# Minibinder mutations against an archaeal NYN domain-containing protein

The target is an NYN domain-containing protein from Archaea.

Target sequence: MKPVKSGLDSISRYLRTKKEVGRRKIGLLVDGPNILRKEFDVNLEEIRDVLKDYGNIKIGRVFLNQYASDKLVEAIENHGLEPIICSSDVDVRLAVEGMELVYNPNIDTLAIVTRDADFKPLLNKANEHGKETIIFGVEPGFSTALKNSADYVILMGKNRMSGYDDDEVKEGKLEASEFDEYNEDEYEESVEKT

Starting binder sequence: SLEYLKQQLNAYMDLVLVVFMIKKDPKGAIEKLLKILKALRGSGDEEVKKDLRKLIKKLKKIRDKNPELKEEIEKLIEELKEEEKKLN

In silico complex, binder last:
Amino acid sequence: MKPVKSGLDSISRYLRTKKEVGRRKIGLLVDGPNILRKEFDVNLEEIRDVLKDYGNIKIGRVFLNQYASDKLVEAIENHGLEPIICSSDVDVRLAVEGMELVYNPNIDTLAIVTRDADFKPLLNKANEHGKETIIFGVEPGFSTALKNSADYVILMGKNRMSGYDDDEVKEGKLEASEFDEYNEDEYEESVEKT
Amino acid sequence: SLEYLKQQLNAYMDLVLVVFMIKKDPKGAIEKLLKILKALRGSGDEEVKKDLRKLIKKLKKIRDKNPELKEEIEKLIEELKEEEKKLN
Repeated sequence: MKPVKSGLDSISRYLRTKKEVGRRKIGLLVDGPNILRKEFDVNLEEIRDVLKDYGNIKIGRVFLNQYASDKLVEAIENHGLEPIICSSDVDVRLAVEGMELVYNPNIDTLAIVTRDADFKPLLNKANEHGKETIIFGVEPGFSTALKNSADYVILMGKNRMSGYDDDEVKEGKLEASEFDEYNEDEYEESVEKT
Repeated sequence: SLEYLKQQLNAYMDLVLVVFMIKKDPKGAIEKLLKILKALRGSGDEEVKKDLRKLIKKLKKIRDKNPELKEEIEKLIEELKEEEKKLN
């Protein structure tokens, strides 16, 4: 099997890929009560930084219950995201806005930040409508069913923060290849069949 | 336009299903779905009728798997059957 050869054609493809990423329009939905908890130490800037490799965030919303602190709300706004204070069920509000993004022709990618397997049906609908899907989560409790439903899986949080170093690890940590062997469908895609 | 209403209909049909599948109350989504169906009354659109029948079939599957949702789902199914009649 010949490896991809370096050359002018490879450089041209690389430049087109970077340009195509810059045109991708992302809808980002964050399940605040599920993921923005003290024990997980999730960083909104990490989410935004990762997403720069996938496109531009055009709609970025963080769903919160009515008890969200003013400090958290301000932090969300300072990251250019919209805090959505839900007077009722956060999961329903997220599903509503998620389906609006699934049917939005100006959104290419649905990114969801949650551990909750209950959002698998939303990911399935996004996939059915040709949307690229990205799921961010943390351990423990990051649903395997949820991971298996998304095109890209990003592990975040405190489990990695004590050893985290941007210089040595993170240049490659957000690639789906770290989860290819875990996902049977991704395994088949990574194995040369032809 | 008719195509815009049909796209909105499909979006809210999917939303109702997703909210039931996450085991939550889709009351708001059902209200919007029924408003769109009321706007389609008299259209006679066969694709809308087909989509309603598909939705009813999917709702029955969710009902059968989730006994706690039975009453709400059966109420919706009856409302959808009434709206199907009014499409003509």

Every structure and binding outcome described here is a computational prediction, not a measurement.

## Design 1: I22M

What happens when Ile22, in the starting binder's first helix, becomes methionine?

Result: The mutation is predicted to boost binding greatly. Ile22 rests against target Asp91 and Asp118, whereas Met22 touches Asp91, Ala95, Phe119 and Pro121. Binder Val18 also gains contact with target Leu122. The flexible, unbranched side chain probably fits this largely nonpolar patch better. This design becomes the running best.

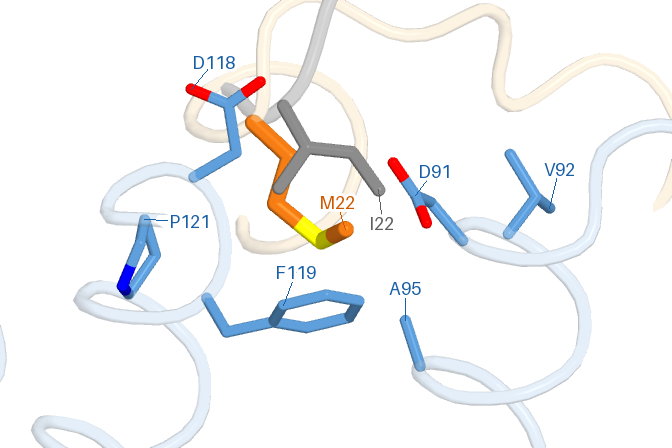
I22M, with the old side chain gray, the new one orange and target residues blue, including Asp91, Ala95, Phe119 and Pro121. Only one of the repeated predictions is pictured each time, with dashes for its possible hydrogen bonds; the text follows the consensus of the predictions, so the two can differ.

## Design 2: M22R

How does arginine fare in place of the binder's Met22?

Result: The design is far inferior by the score. Methionine's packing around target Ala95 and Phe119 gives way to a complex that cannot be modelled reliably. A charged group may be costly to bury here, despite the target's nearby aspartates. Met22 stays.

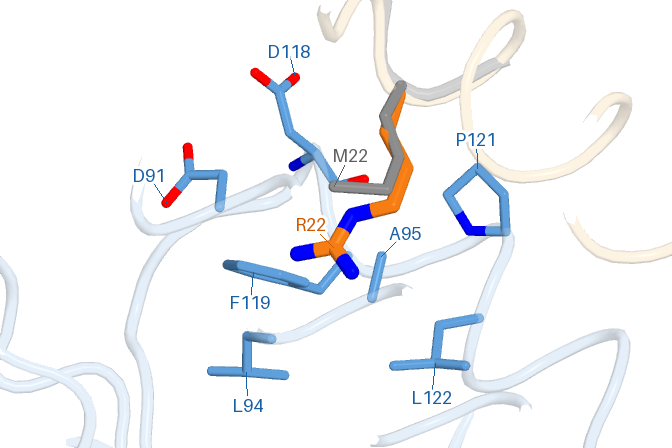
M22R overlaid on the earlier design's pose, near target Asp91, Asp118 and Phe119.

## Design 3: M22K

What does lysine do at the same position?

Result: It makes a much poorer predicted binder. No dependable pose emerges to compare with methionine's contacts. Lysine is also unbranched and flexible, so its charged tip is the likely difficulty. The running best is unchanged.

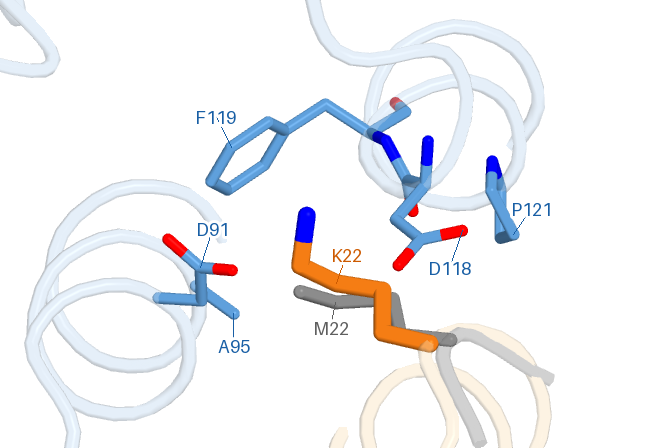
M22K superimposed on the earlier pose, with target Asp91, Ala95 and Phe119.

## Design 4: M22H

What if binder Met22 becomes histidine?

Result: The mutation is computed to be highly unfavorable. The binder's placement becomes uncertain. A rigid, polar ring may be unable to settle against target Ala95, Phe119 and Pro121 as methionine does, and Met22 is retained.

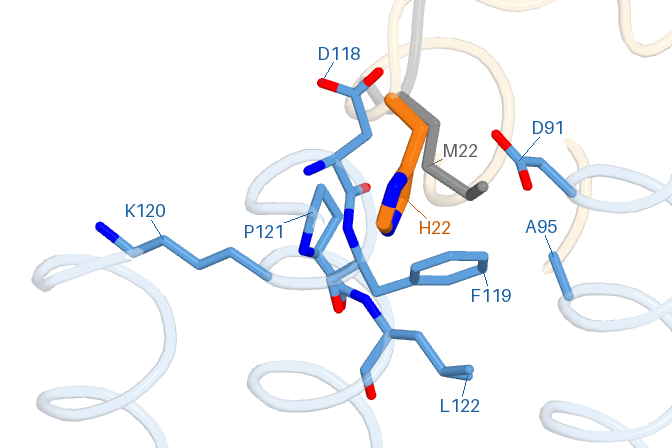
M22H laid onto the earlier pose, beside target Ala95, Phe119 and Pro121.

## Design 5: K24R

Binder Lys24 sits in the loop after the first helix. What is the effect of arginine there?

Result: Predicted binding is essentially unchanged. Lys24 forms salt bridges with target Asp89 and Asp91. Arg24 keeps these and adds bridges to Asp116 and Asp118, though it no longer packs against Asp89. The added pairings bring no evident benefit, perhaps because either positive side chain satisfies this acidic patch. The running best keeps Lys24.

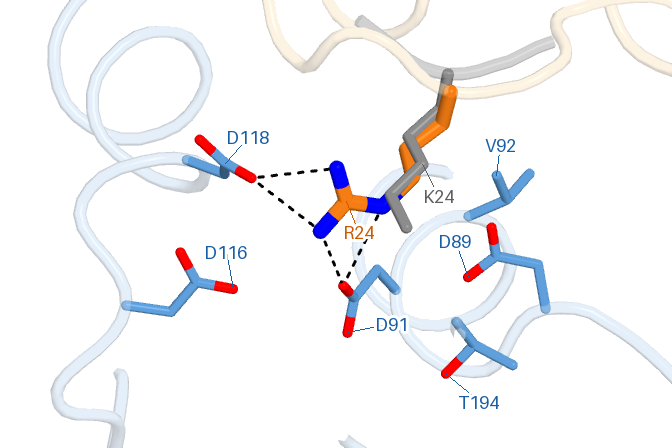
K24R among target Asp89, Asp91, Val92, Asp116 and Asp118.

## Design 6: D14I

What follows when isoleucine replaces Asp14 in the binder's first helix?

Result: This is predicted to diminish binding sharply. Asp14 lies against target Met99, Tyr103 and Lys125, with a hydrogen bond to the tyrosine and a salt bridge to the lysine. Isoleucine's side chain can form neither bond, which may explain why the variant has no reliable pose. Asp14 remains.

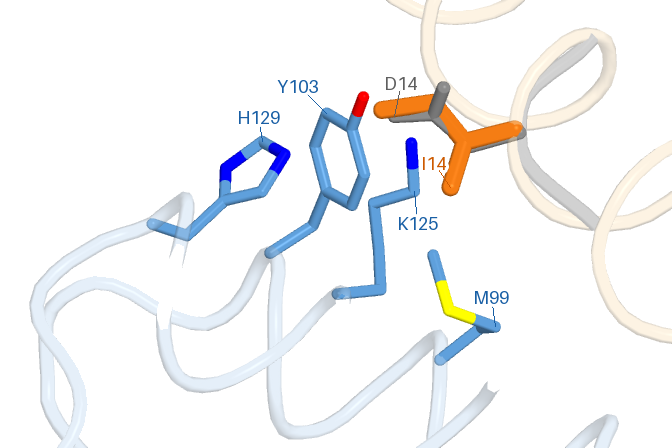
D14I overlaid on the earlier pose, with target Met99, Tyr103, Lys125 and His129.

## Design 7: K24M

How does the binder respond to methionine in place of Lys24?

Result: The modelled interface deteriorates severely, and the binder cannot be placed with confidence. Methionine has roughly lysine's shape but cannot form its salt bridges to target Asp89 and Asp91. Since arginine is tolerated, positive charge appears to be what matters. Lys24 is kept.

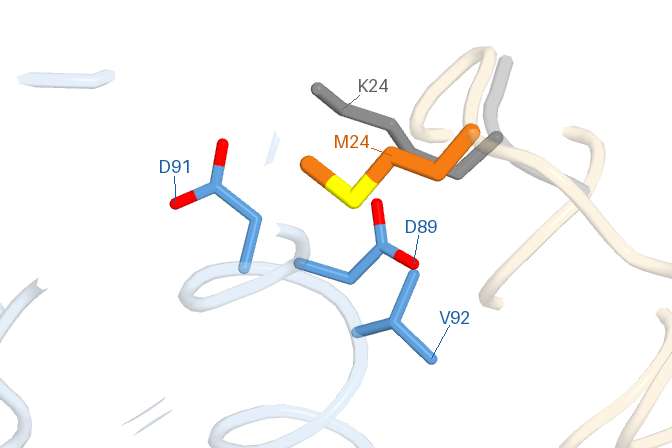
K24M beside target Asp89, Asp91 and Val92.

## Design 8: N10R

What comes of changing Asn10, in the binder's first helix, to arginine?

Result: The design is superior by the score. Arg10 preserves Asn10's backbone hydrogen bond to target Tyr103 and also packs against that residue. Elsewhere, binder Gln7 gains a hydrogen bond to the Tyr103 backbone, while Leu15 and Val18 gain contact with target Ala95 and Met99, respectively. The helix may sit better without asparagine, a poor helix former. The running best is now I22M+N10R.

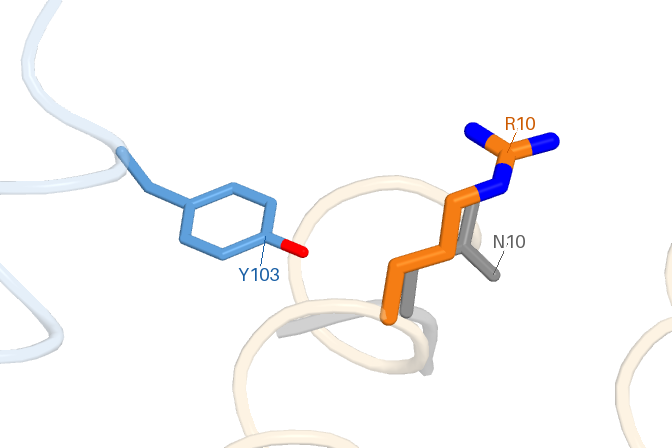
N10R next to target Tyr103.

## Design 9: V18Y

What happens if Val18, in the binder's first helix, becomes tyrosine?

Result: The variant is a far poorer predicted binder. Tyr18 keeps valine's contacts with target Met99, Pro121 and Leu122, adding Ala95 and a hydrogen bond to the Asp118 backbone. Binder Tyr12 and Val19 also pick up target Glu100 and Val92, respectively. However, target Tyr103 loses its hydrogen bond with Arg10 and its packing with Asp14, and binder Met21 leaves Pro121. The bulky ring seems to gain contacts at its neighbors' expense. Val18 stays.

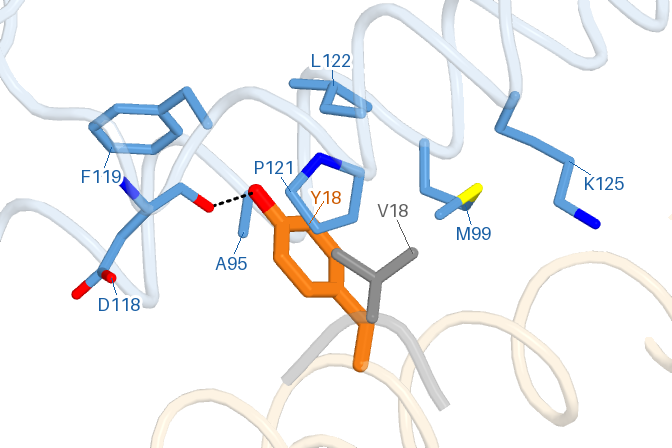
V18Y with target Ala95, Met99, Asp118, Pro121 and Leu122.

## Design 10: V18I

How does isoleucine compare with valine at binder position 18?

Result: It is computed to be strongly unfavorable. Ile18 touches the same target residues, Met99, Pro121 and Leu122, and only binder Gln7's hydrogen bond to the Tyr103 backbone disappears. The contacts do not explain so large a drop. The running best retains Val18.

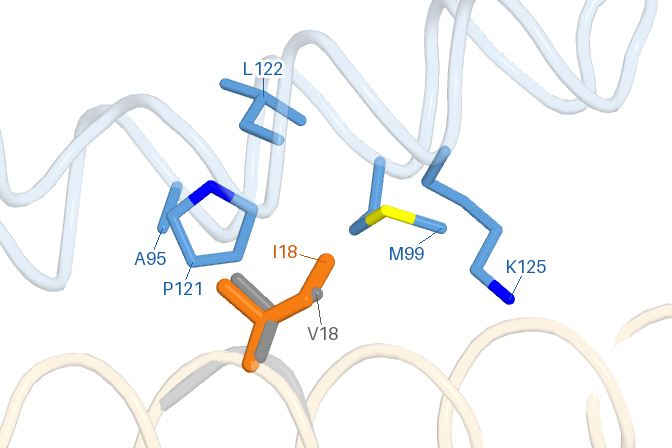
V18I near target Met99, Pro121 and Leu122.

## Design 11: A11M

What does methionine do in place of Ala11 in the binder's first helix?

Result: The modelled interface improves. Ala11 touches only target Tyr103, while Met11 also reaches Met99 and Glu100. The longer side chain plausibly covers surface that alanine leaves exposed. The running best becomes I22M+N10R+A11M.

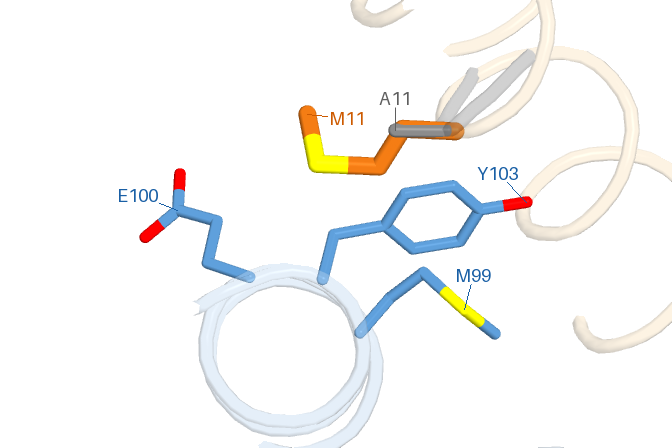
A11M alongside target Met99, Glu100 and Tyr103.

## Design 12: R10A

What if the binder's Arg10 becomes alanine?

Result: The two designs are about level by the score. Ala10 keeps both the backbone hydrogen bond and the packing with target Tyr103, although binder Leu15 loses contact with target Ala95. Arginine's charge and length therefore seem dispensable, and both residues suit a helix. Arg10 is carried forward.

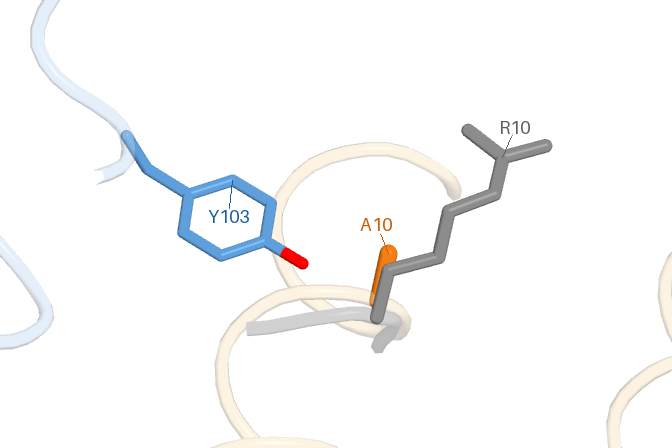
R10A beside target Tyr103.

## Design 13: V18G

What is the effect of glycine in place of binder Val18?

Result: The mutation is predicted to diminish binding greatly. Valine's packing against target Met99, Pro121 and Leu122 vanishes, and the binder shifts. Although its Gln7 now leans on target Tyr103, Arg10 loses its hydrogen bond there, Asp14 its packing there, and Met22 its contact with target Ala95. Glycine probably leaves a gap and may loosen the helix. Val18 is kept.

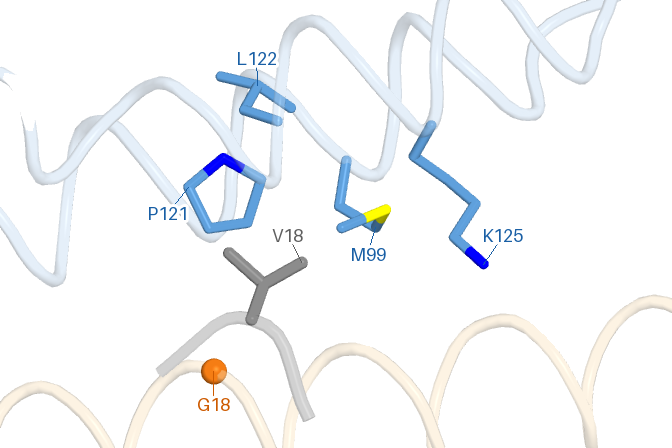
V18G with target Met99, Pro121, Leu122 and Lys125.

## Design 14: Q7W

How does tryptophan fare in place of Gln7, early in the binder's first helix?

Result: The mutation is computed to be roughly neutral. Gln7 only grazes target Tyr103, whereas Trp7 packs against it. Extra contact at this edge of the interface apparently adds little, and the running best keeps Gln7.

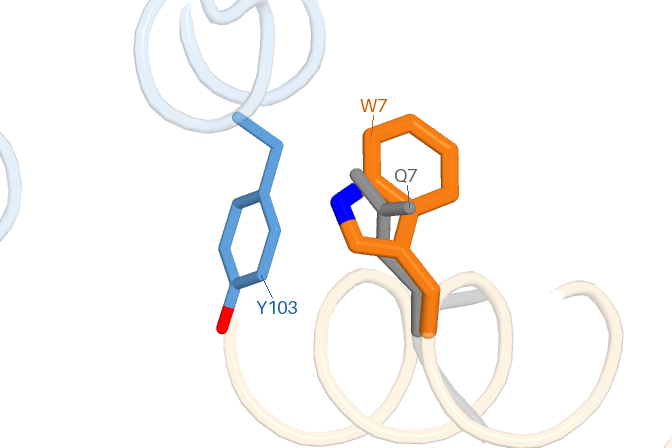
Q7W near target Tyr103.

## Design 15: D14M

What happens when methionine replaces binder Asp14?

Result: The design is greatly inferior by the score, with no trustworthy pose. Methionine could in principle pack against target Met99, but it cannot reproduce aspartate's bonds to Tyr103 and Lys125. Their loss is the likely cause. Asp14 stays.

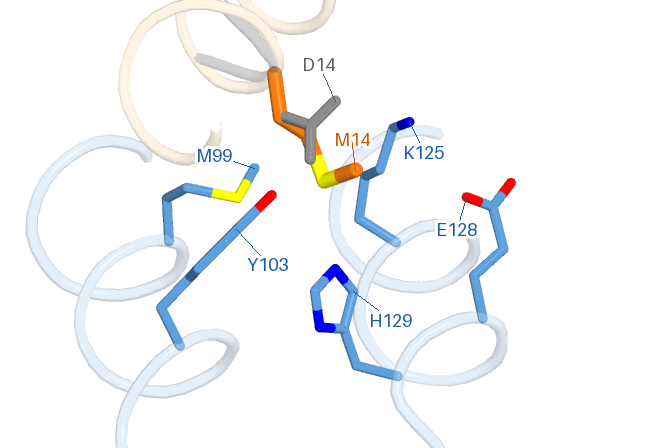
D14M superimposed on the earlier pose, with target Met99, Tyr103 and Lys125.

## Design 16: D14I

How does isoleucine at position 14 behave now that the binder carries Arg10 and Met11?

Result: The modelled interface again deteriorates sharply, leaving the binder's position unresolved. The neighboring mutations apparently cannot make up for Asp14's hydrogen bond to target Tyr103 and salt bridge with Lys125. The running best stands.

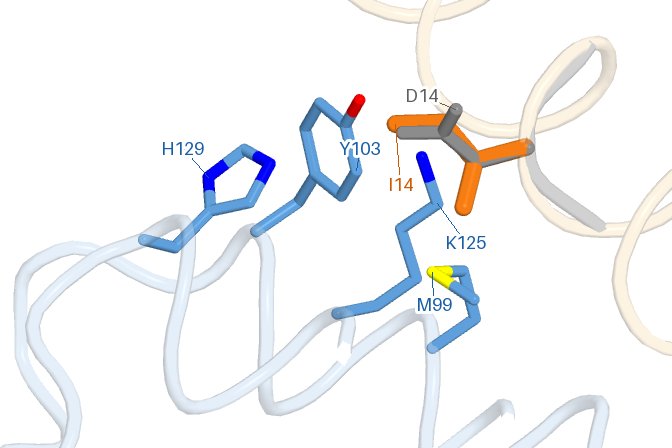
D14I laid onto the earlier pose, near target Met99, Tyr103, Lys125 and His129.

## I22M+N10R+A11M

The overall best is Design 11, a far better predicted binder than the starting sequence.

Final binder sequence: SLEYLKQQLRMYMDLVLVVFMMKKDPKGAIEKLLKILKALRGSGDEEVKKDLRKLIKKLKKIRDKNPELKEEIEKLIEELKEEEKKLN

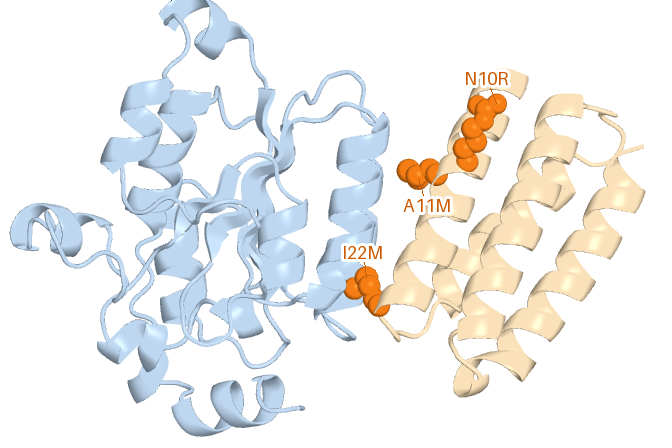
The whole final complex, with the target pale blue, the binder pale orange and side chains that differ from the start as orange spheres.

## What this target wants from a binder

The predictions favor a helix with closely fitted nonpolar side chains. Binder Met22 suits the patch around target Ala95 and Phe119, and Met11 spans target Met99, Glu100 and Tyr103. Position 18 favors valine against target Met99, Pro121 and Leu122. Binder Leu15 and Met21 add packing, though neither is varied here.

Two charges also appear important: aspartate at binder position 14, facing target Tyr103 and Lys125, and lysine or arginine at 24, facing target Asp89 and Asp91. The edge is more permissive, accepting arginine or alanine at 10 and glutamine or tryptophan at 7.

The predictions argue against arginine, lysine or histidine at 22, nonpolar replacements at 14 or 24, and glycine, isoleucine or tyrosine at 18. Added contacts alone do not ensure better predicted binding.